The target is primosomal protein I from Enterobacterales, possibly a single domain of it: MARIRTIKPEFWTDEDMAEVSEPACLLAIGLLNYADDEGYFNANPKLIKAAVFPIREPSVPIPVLIRELSNCGYLSMFSTPDGKHFGVITNFLKHQVVNKPKESKIKGLPIVPYEYGTDTVQVPLGMDQGSGK

The starting binder is a nanobody, numbered sequentially along its chain rather than by an antibody scheme: QVQLVESGGGSVQPGESLRLSCQASGRSVSTFTMAWYRQAPGKQRELVARILRSGSTYYGDSAWGRFTISRDNTRNTVYLQMTSLNVEDTAVYYCNGYAVRQDPTYELEDYWGRGTQVTVSS

A model of the two together, with the target as the first chain:
Amino acid sequence: MARIRTIKPEFWTDEDMAEVSEPACLLAIGLLNYADDEGYFNANPKLIKAAVFPIREPSVPIPVLIRELSNCGYLSMFSTPDGKHFGVITNFLKHQVVNKPKESKIKGLPIVPYEYGTDTVQVPLGMDQGSGK
Amino acid sequence: QVQLVESGGGSVQPGESLRLSCQASGRSVSTFTMAWYRQAPGKQRELVARILRSGSTYYGDSAWGRFTISRDNTRNTVYLQMTSLNVEDTAVYYCNGYAVRQDPTYELEDYWGRGTQVTVSS
């Protein structure tokens, strides 16, 4: 459910946000409209695409953009034991004025930590097992 | 070509300290978001610590208060100082360098080291 949200001037002067790509910055703004009143959202890339980029094709894959935003502290990512992925916008309520906020249906879910975009990377086997180098 | 090489792993007893090093070549560590991740057998890879290009640091829940990430640009090295180690810290620890270039193609740069084993046992 998309909501009208605000962008405080501090968004533009945050040095950690200055490290993300421009497409990631655009996604950060769009996630404000996509997230629920407590800042939680379903991190399925197809749902994010439908909500934030329904017309344009982003030049960078959405999982890469999500990882940029998680790396800089804008998002915290997690999953549920059934393997679904979710996120929350850090300090959402500190930066948004929400009248009559609805309770998040995601906030109470059982969670496991999840680092978005890193679960498929395998470390090559080292012949020296990493010692002595 | 960018390479990341971890060192400093080993076997220690509970309560001891260990310092991991990640030395980069090919590019300056200052051009990446640098991080330490770890993976124990049968578990998913998890964030331990991250240091942004700005110097801001973030820690995973399991590391908070016990581990410190730092960066030495002159040695092109990122460190993880681990204290008060316990058995649950046993894992392979990986160095990661991550960036998306701003211009013109937003190319993904995602480099990983081979990892270094940390074993905490009595």

All structures and binding effects described here are computed predictions, not measurements.

Round 1 makes the edit Y58F in the binder's CDR2. Y58 rests against target C72 and G73 and hydrogen-bonds to D16 and the C72 backbone. Where does this variant land relative to the starting design?

Result: Above it, in the prediction. F58 keeps the packing but loses both hydrogen bonds, and binder R50 and L52 each give up a contact. The ring seems to matter more than the hydroxyl, whose bonds may not repay the cost of shedding water. The variant becomes the parent sequence, the best design so far and the base for further edits.

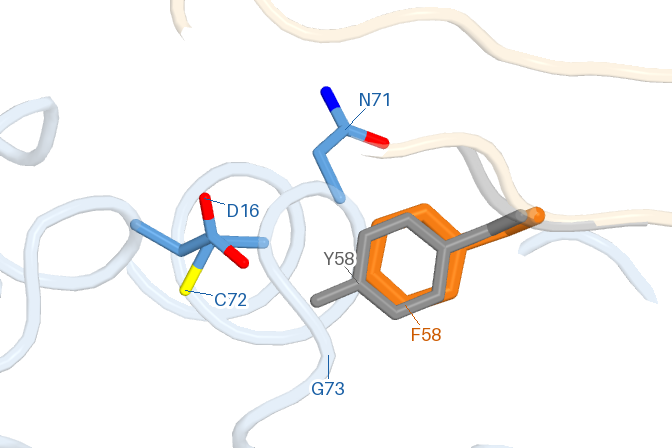
Y58F near target D16, N71, C72 and G73, with the old side chain in gray, the new one in orange and target residues in blue. Only one of the repeated predictions is pictured each time, with dashes for its possible hydrogen bonds; the text follows the consensus of the predictions, so the two can differ.

Round 2 tries D110K in CDR3, where D110 forms a salt bridge with target R67. What does the edit do to the interaction?

Result: It is predicted to loosen it greatly, and the variant cannot be placed on the target with confidence. Lysine probably replaces an attraction with repulsion between two positive charges. The parent sequence stays.

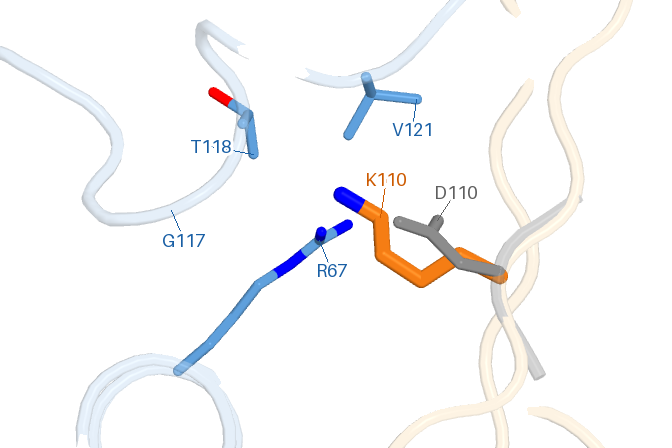
D110K laid onto the parent's pose, with target R67, G117, T118 and V121.

Round 3 tests T33S in CDR1. T33 only grazes target E19 and N71. Would this make the binder better?

Result: Probably not; predicted binding looks unchanged. S33 still brushes E19, and the binder shifts, trading a few contacts elsewhere. Threonine's methyl group apparently contributes little here. The edit is not kept.

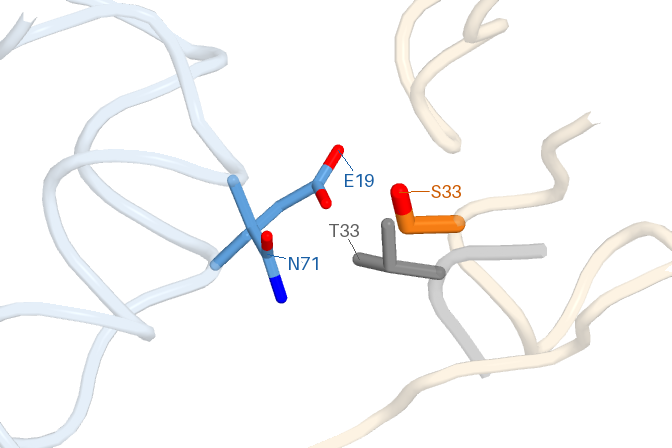
T33S beside target E19 and N71.

Round 4 brings R53S to CDR2. R53 packs against target E19, forms a salt bridge with it and shares hydrogen bonds involving both backbones. Is the variant affinity-enhancing, affinity-reducing or neutral?

Result: Strongly affinity-reducing, as modelled, with no reliable pose. Serine lacks both the charge and the reach of arginine, which suggests that the hold on E19 depends on this side chain. The edit is dropped.

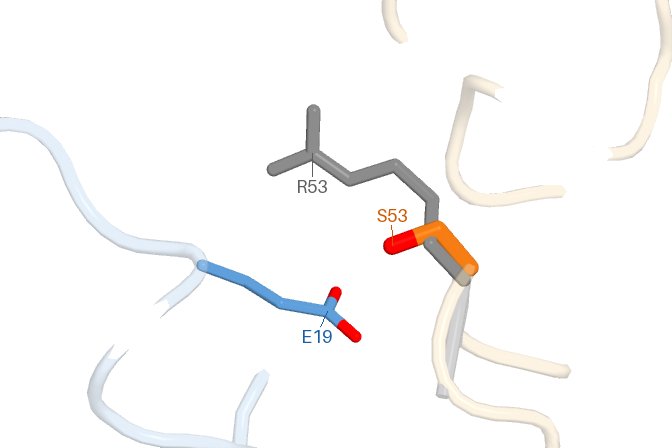
R53S laid onto the parent's pose, with target E19.

Round 5 makes S54H in CDR2. S54 hydrogen-bonds to target D16 and E19, and its backbone also bonds to E19. Where does the variant land relative to the parent sequence?

Result: It is predicted to land above it. H54 keeps a hydrogen bond to D16 and the backbone bond to E19, and now packs against E15, D16 and E19. Histidine likely suits this acidic patch because it covers more surface while still donating a hydrogen bond. The pose also shifts, bringing binder R114 against target V123. The parent sequence now carries Y58F + S54H.

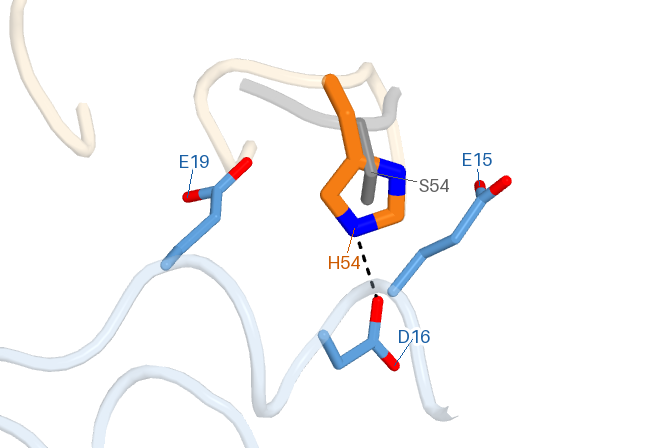
S54H among target E15, D16 and E19.

Round 6 turns to Y98F in CDR3. Y98 lies against target R67 and hydrogen-bonds to the backbone of V64. What does the edit do to the interaction?

Result: It tightens the modelled interaction. F98 loses the hydrogen bond but packs against both R67 and E68 on the target helix. Charged side chains have nonpolar stems, and a plain ring may settle on them more easily without a hydroxyl to accommodate. The parent sequence becomes Y58F + S54H + Y98F.

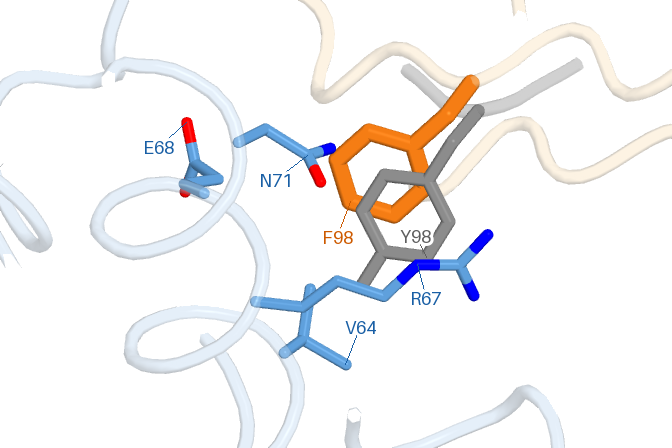
Y98F with target V64, R67, E68 and N71.

Round 7 applies R53S to this updated parent, in which R53 still has its salt bridge, packing and hydrogen bonds with target E19. Would the edit make the binder better?

Result: Probably not; the prediction is far worse. S53 has no lasting contact with the target, and the binder moves. Its framework residue Y37 loses a hydrogen bond to target E115, and its W112 leaves T118. Even with H54 next door, R53 seems needed to hold the whole binder in position. The parent sequence stands.

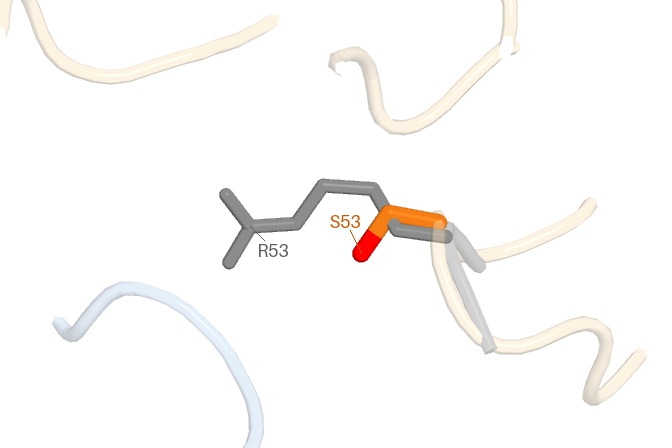
R53S with the old binder laid onto the new pose, and no target residue near enough to draw.

Round 8 tries S56R in CDR2, where S56 hydrogen-bonds to target D16. Does the variant class as affinity-enhancing, affinity-reducing or neutral?

Result: Neutral, by prediction. R56 packs against D16 and forms a salt bridge with it, while the pose shifts and binder L52 loses its contact with D16. The new charge pair may simply substitute for what is lost, and ordering a long, flexible side chain has its own cost. S56 is retained.

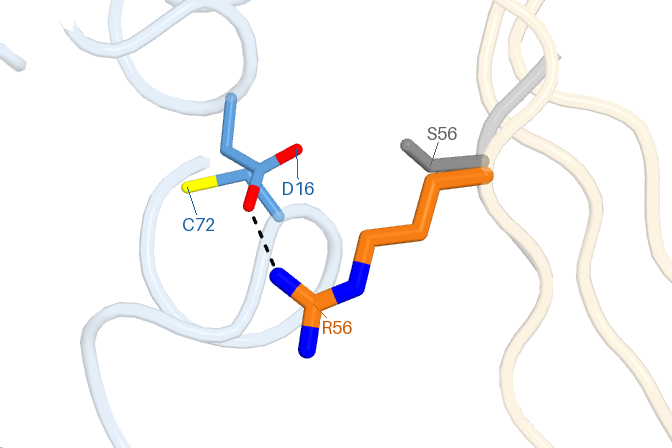
S56R near target D16 and C72.

Round 9 tests F98N in CDR3. F98 packs against target R67 and E68. Where does the variant land relative to the parent sequence?

Result: Far below it in the prediction. N98 hydrogen-bonds to target N71, but the packing is gone. The binder shifts, losing the bonds from its N96 to target R67 and from its Y37 to target E115. Both tyrosine and phenylalanine offer a broad ring, and a small amide apparently cannot replace that surface. F98 stays.

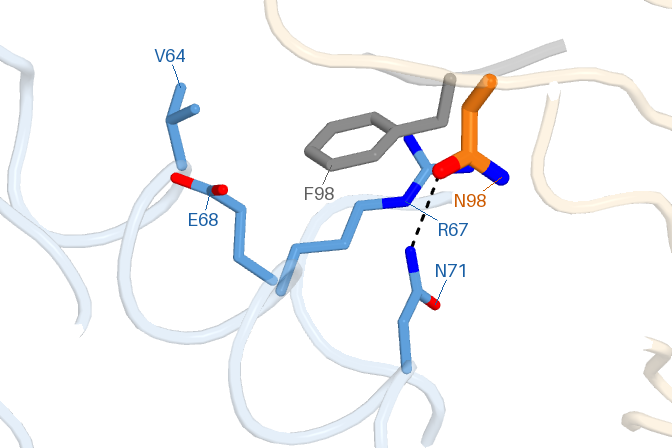
F98N with target V64, R67, E68 and N71.

Round 10 makes L108F in CDR3, where L108 rests on target V64. What does the edit do to the interaction?

Result: Nothing notable; the predicted interaction holds. F108 touches P61 as well as V64, and the shifted pose adds packing at binder T33, F98 and W112. These extra contacts bring no clear gain, perhaps because leucine already covers the useful nonpolar surface. The edit is not carried forward.

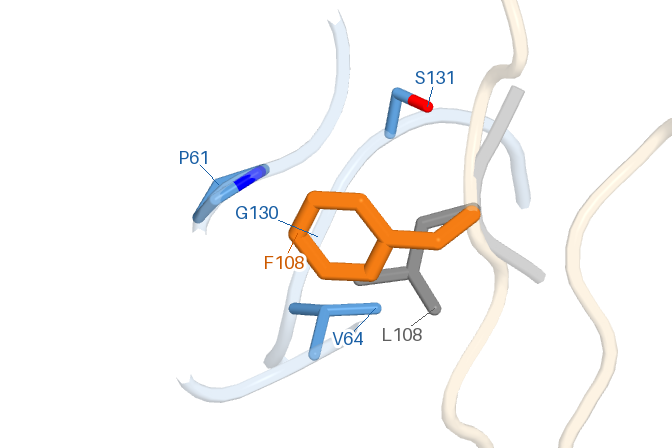
L108F with target P61, V64, G130 and S131.

Round 11 brings Y106H to CDR3. Y106 packs against target S21, P23 and V60 and hydrogen-bonds to E22. Would this make the binder better?

Result: Probably not; computed binding looks about the same. H106 keeps the packing on P23 and V60 and bonds to S59 instead of E22, while binder Q102 gains a bond to the target's E19 backbone. Either polar ring seems able to cover this patch and find a partner. The parent keeps Y106.

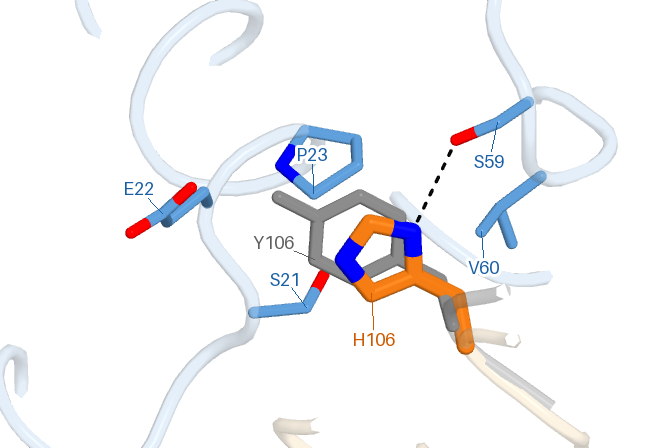
Y106H with target S21, E22, P23, S59 and V60.

Round 12 tries S56I, replacing the CDR2 serine that hydrogen-bonds to target D16. Is the variant affinity-enhancing, affinity-reducing or neutral?

Result: It is predicted to be affinity-reducing. I56 makes only glancing contact with D16, and new contacts from binder H54 and Q102 in the shifted pose do not compensate. Serine and arginine can both donate a hydrogen bond to the carboxylate, which isoleucine cannot, so this position probably needs a polar donor. The edit is set aside.

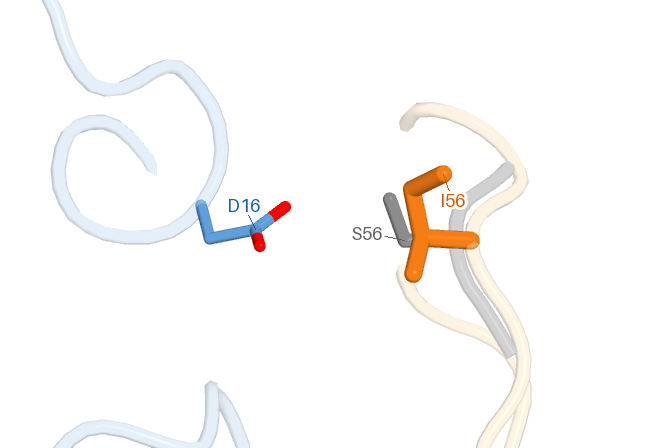
S56I beside target D16.

Round 13 tests N96G in CDR3, where N96 hydrogen-bonds to target R67. Where does the variant land relative to the parent sequence?

Result: Far below it, as computed. G96 makes no steady contact, and the binder repositions. Some new contacts form, but binder R50 loses its hold on target N71, and Y37 leaves target T118. Glycine removes a partner for R67 and may also make the base of CDR3 too flexible. The parent is unchanged.

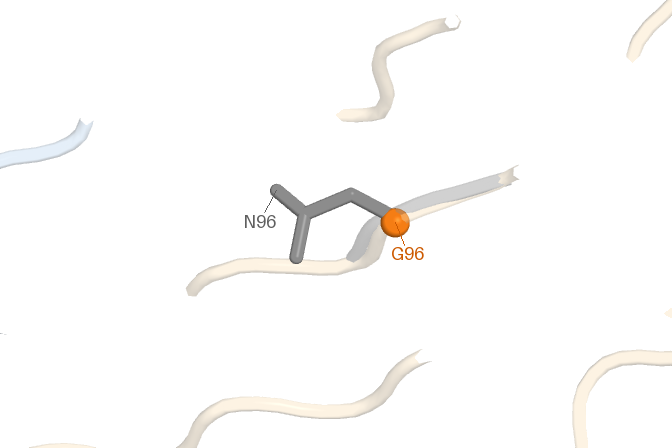
N96G with the old binder laid onto the new pose, and no target residue near enough to draw.

Round 14 makes D110T, at the CDR3 aspartate that forms a salt bridge with target R67. What does the edit do to the interaction?

Result: It loosens the predicted interaction. T110 has no stable contact with the target, although the pose shifts and binder F98 reaches target N71. The loss is smaller than with lysine, which fits a charge effect: removing the negative charge hurts, and reversing it hurts more. D110 remains.

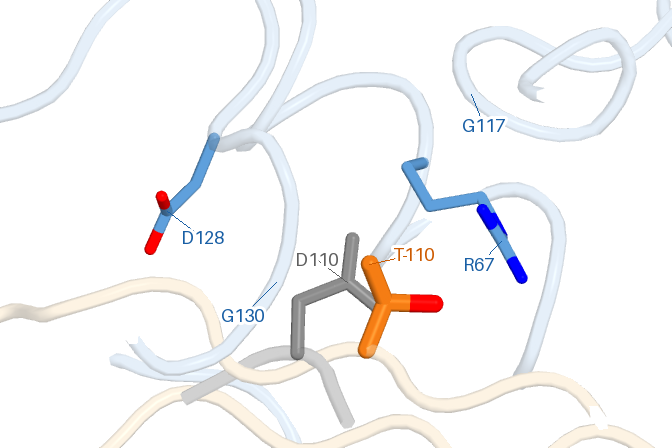
D110T with target R67, G117, D128 and G130.

Round 15 turns to R50Y in CDR2. R50 packs against and hydrogen-bonds to target N71, and forms a salt bridge with E115. Would the edit make the binder better?

Result: Probably not; predicted binding looks far worse. Y50 still packs on N71 and bonds to the backbones of S70 and N71, but the salt bridge disappears. The pose shifts, and binder Y37 also loses its bond to E115. Losing both polar links to that glutamate is the likely cause. The parent keeps R50.

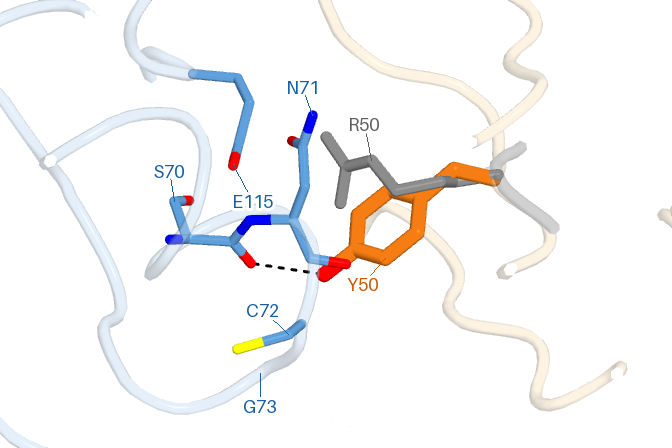
R50Y with target S70, N71, C72, G73 and E115.

Round 16 tries L108M, at the CDR3 leucine that lies against target V64. Does the variant class as affinity-enhancing, affinity-reducing or neutral?

Result: Neutral in the model. M108 packs on V64 as leucine does. With leucine, phenylalanine and methionine all faring alike, this site seems to accept nonpolar side chains of varied shape. The edit is not adopted.

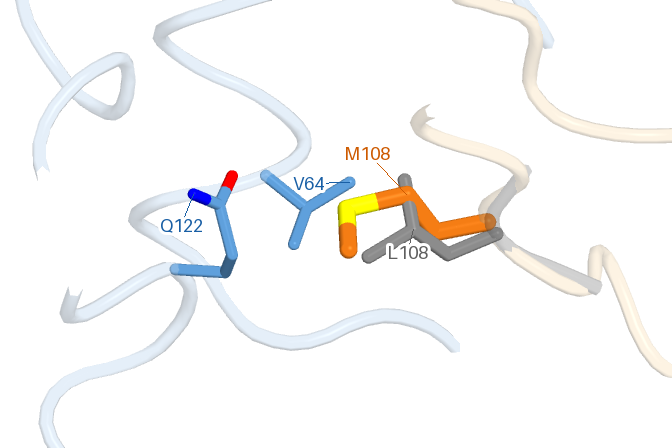
L108M near target V64 and Q122.

Round 17 tests L52F in CDR2. L52 packs among target D16, E19 and C72. Where does the variant land relative to the parent sequence?

Result: It is predicted to fall far below it, and no trustworthy pose emerges. That leaves no contacts to explain the loss, but a rigid, larger ring may not fit the space that leucine fills. L52 stays.

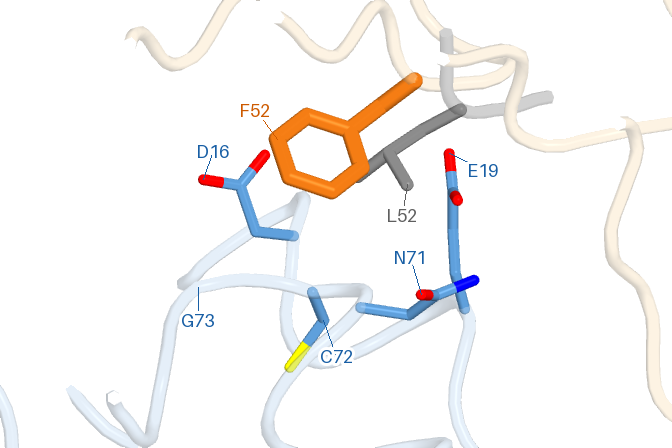
L52F laid among target D16, E19, N71, C72 and G73.

The best design overall is Y58F + S54H + Y98F, predicted to bind far better than the starting design and with a confidently modelled interface: QVQLVESGGGSVQPGESLRLSCQASGRSVSTFTMAWYRQAPGKQRELVARILRHGSTFYGDSAWGRFTISRDNTRNTVYLQMTSLNVEDTAVYYCNGFAVRQDPTYELEDYWGRGTQVTVSS

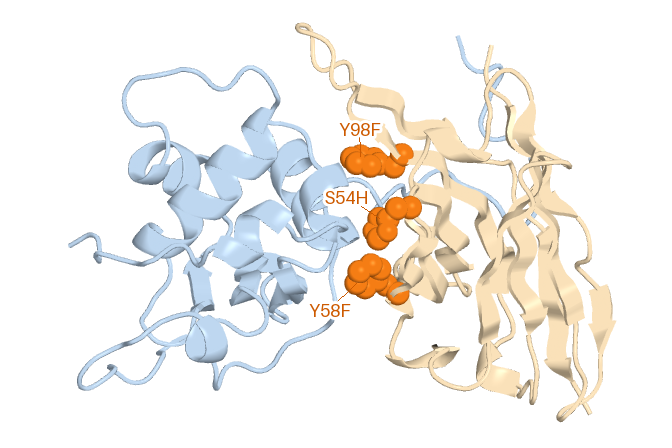
The final complex, with the target in pale blue, the binder in pale orange and the side chains that differ from the start as orange spheres.

The predictions favor a binder that answers this target's charges. Arginine at binder position 53 pairs with target E19, arginine at 50 pairs with target E115, and aspartate at 110 pairs with target R67, which binder N96 also engages. Along the target's acidic E15, D16 and E19, they favor histidine over serine at binder position 54 and a hydrogen-bond donor such as serine or arginine at 56.

For packing, they favor phenylalanine over tyrosine at binder position 58, against target C72 and G73, and at 98, against target R67 and E68, even at the cost of hydrogen bonds. Leucine suits position 52. There is more freedom at 108, which takes several nonpolar residues, at 106, which takes tyrosine or histidine, and at 33, which takes threonine or serine.

The changes they disfavor are removing or reversing the paired charges at 50, 53 and 110, cutting 96 back to glycine, replacing the ring at 98 with a small polar group, putting a nonpolar residue at 56 and enlarging 52 to phenylalanine.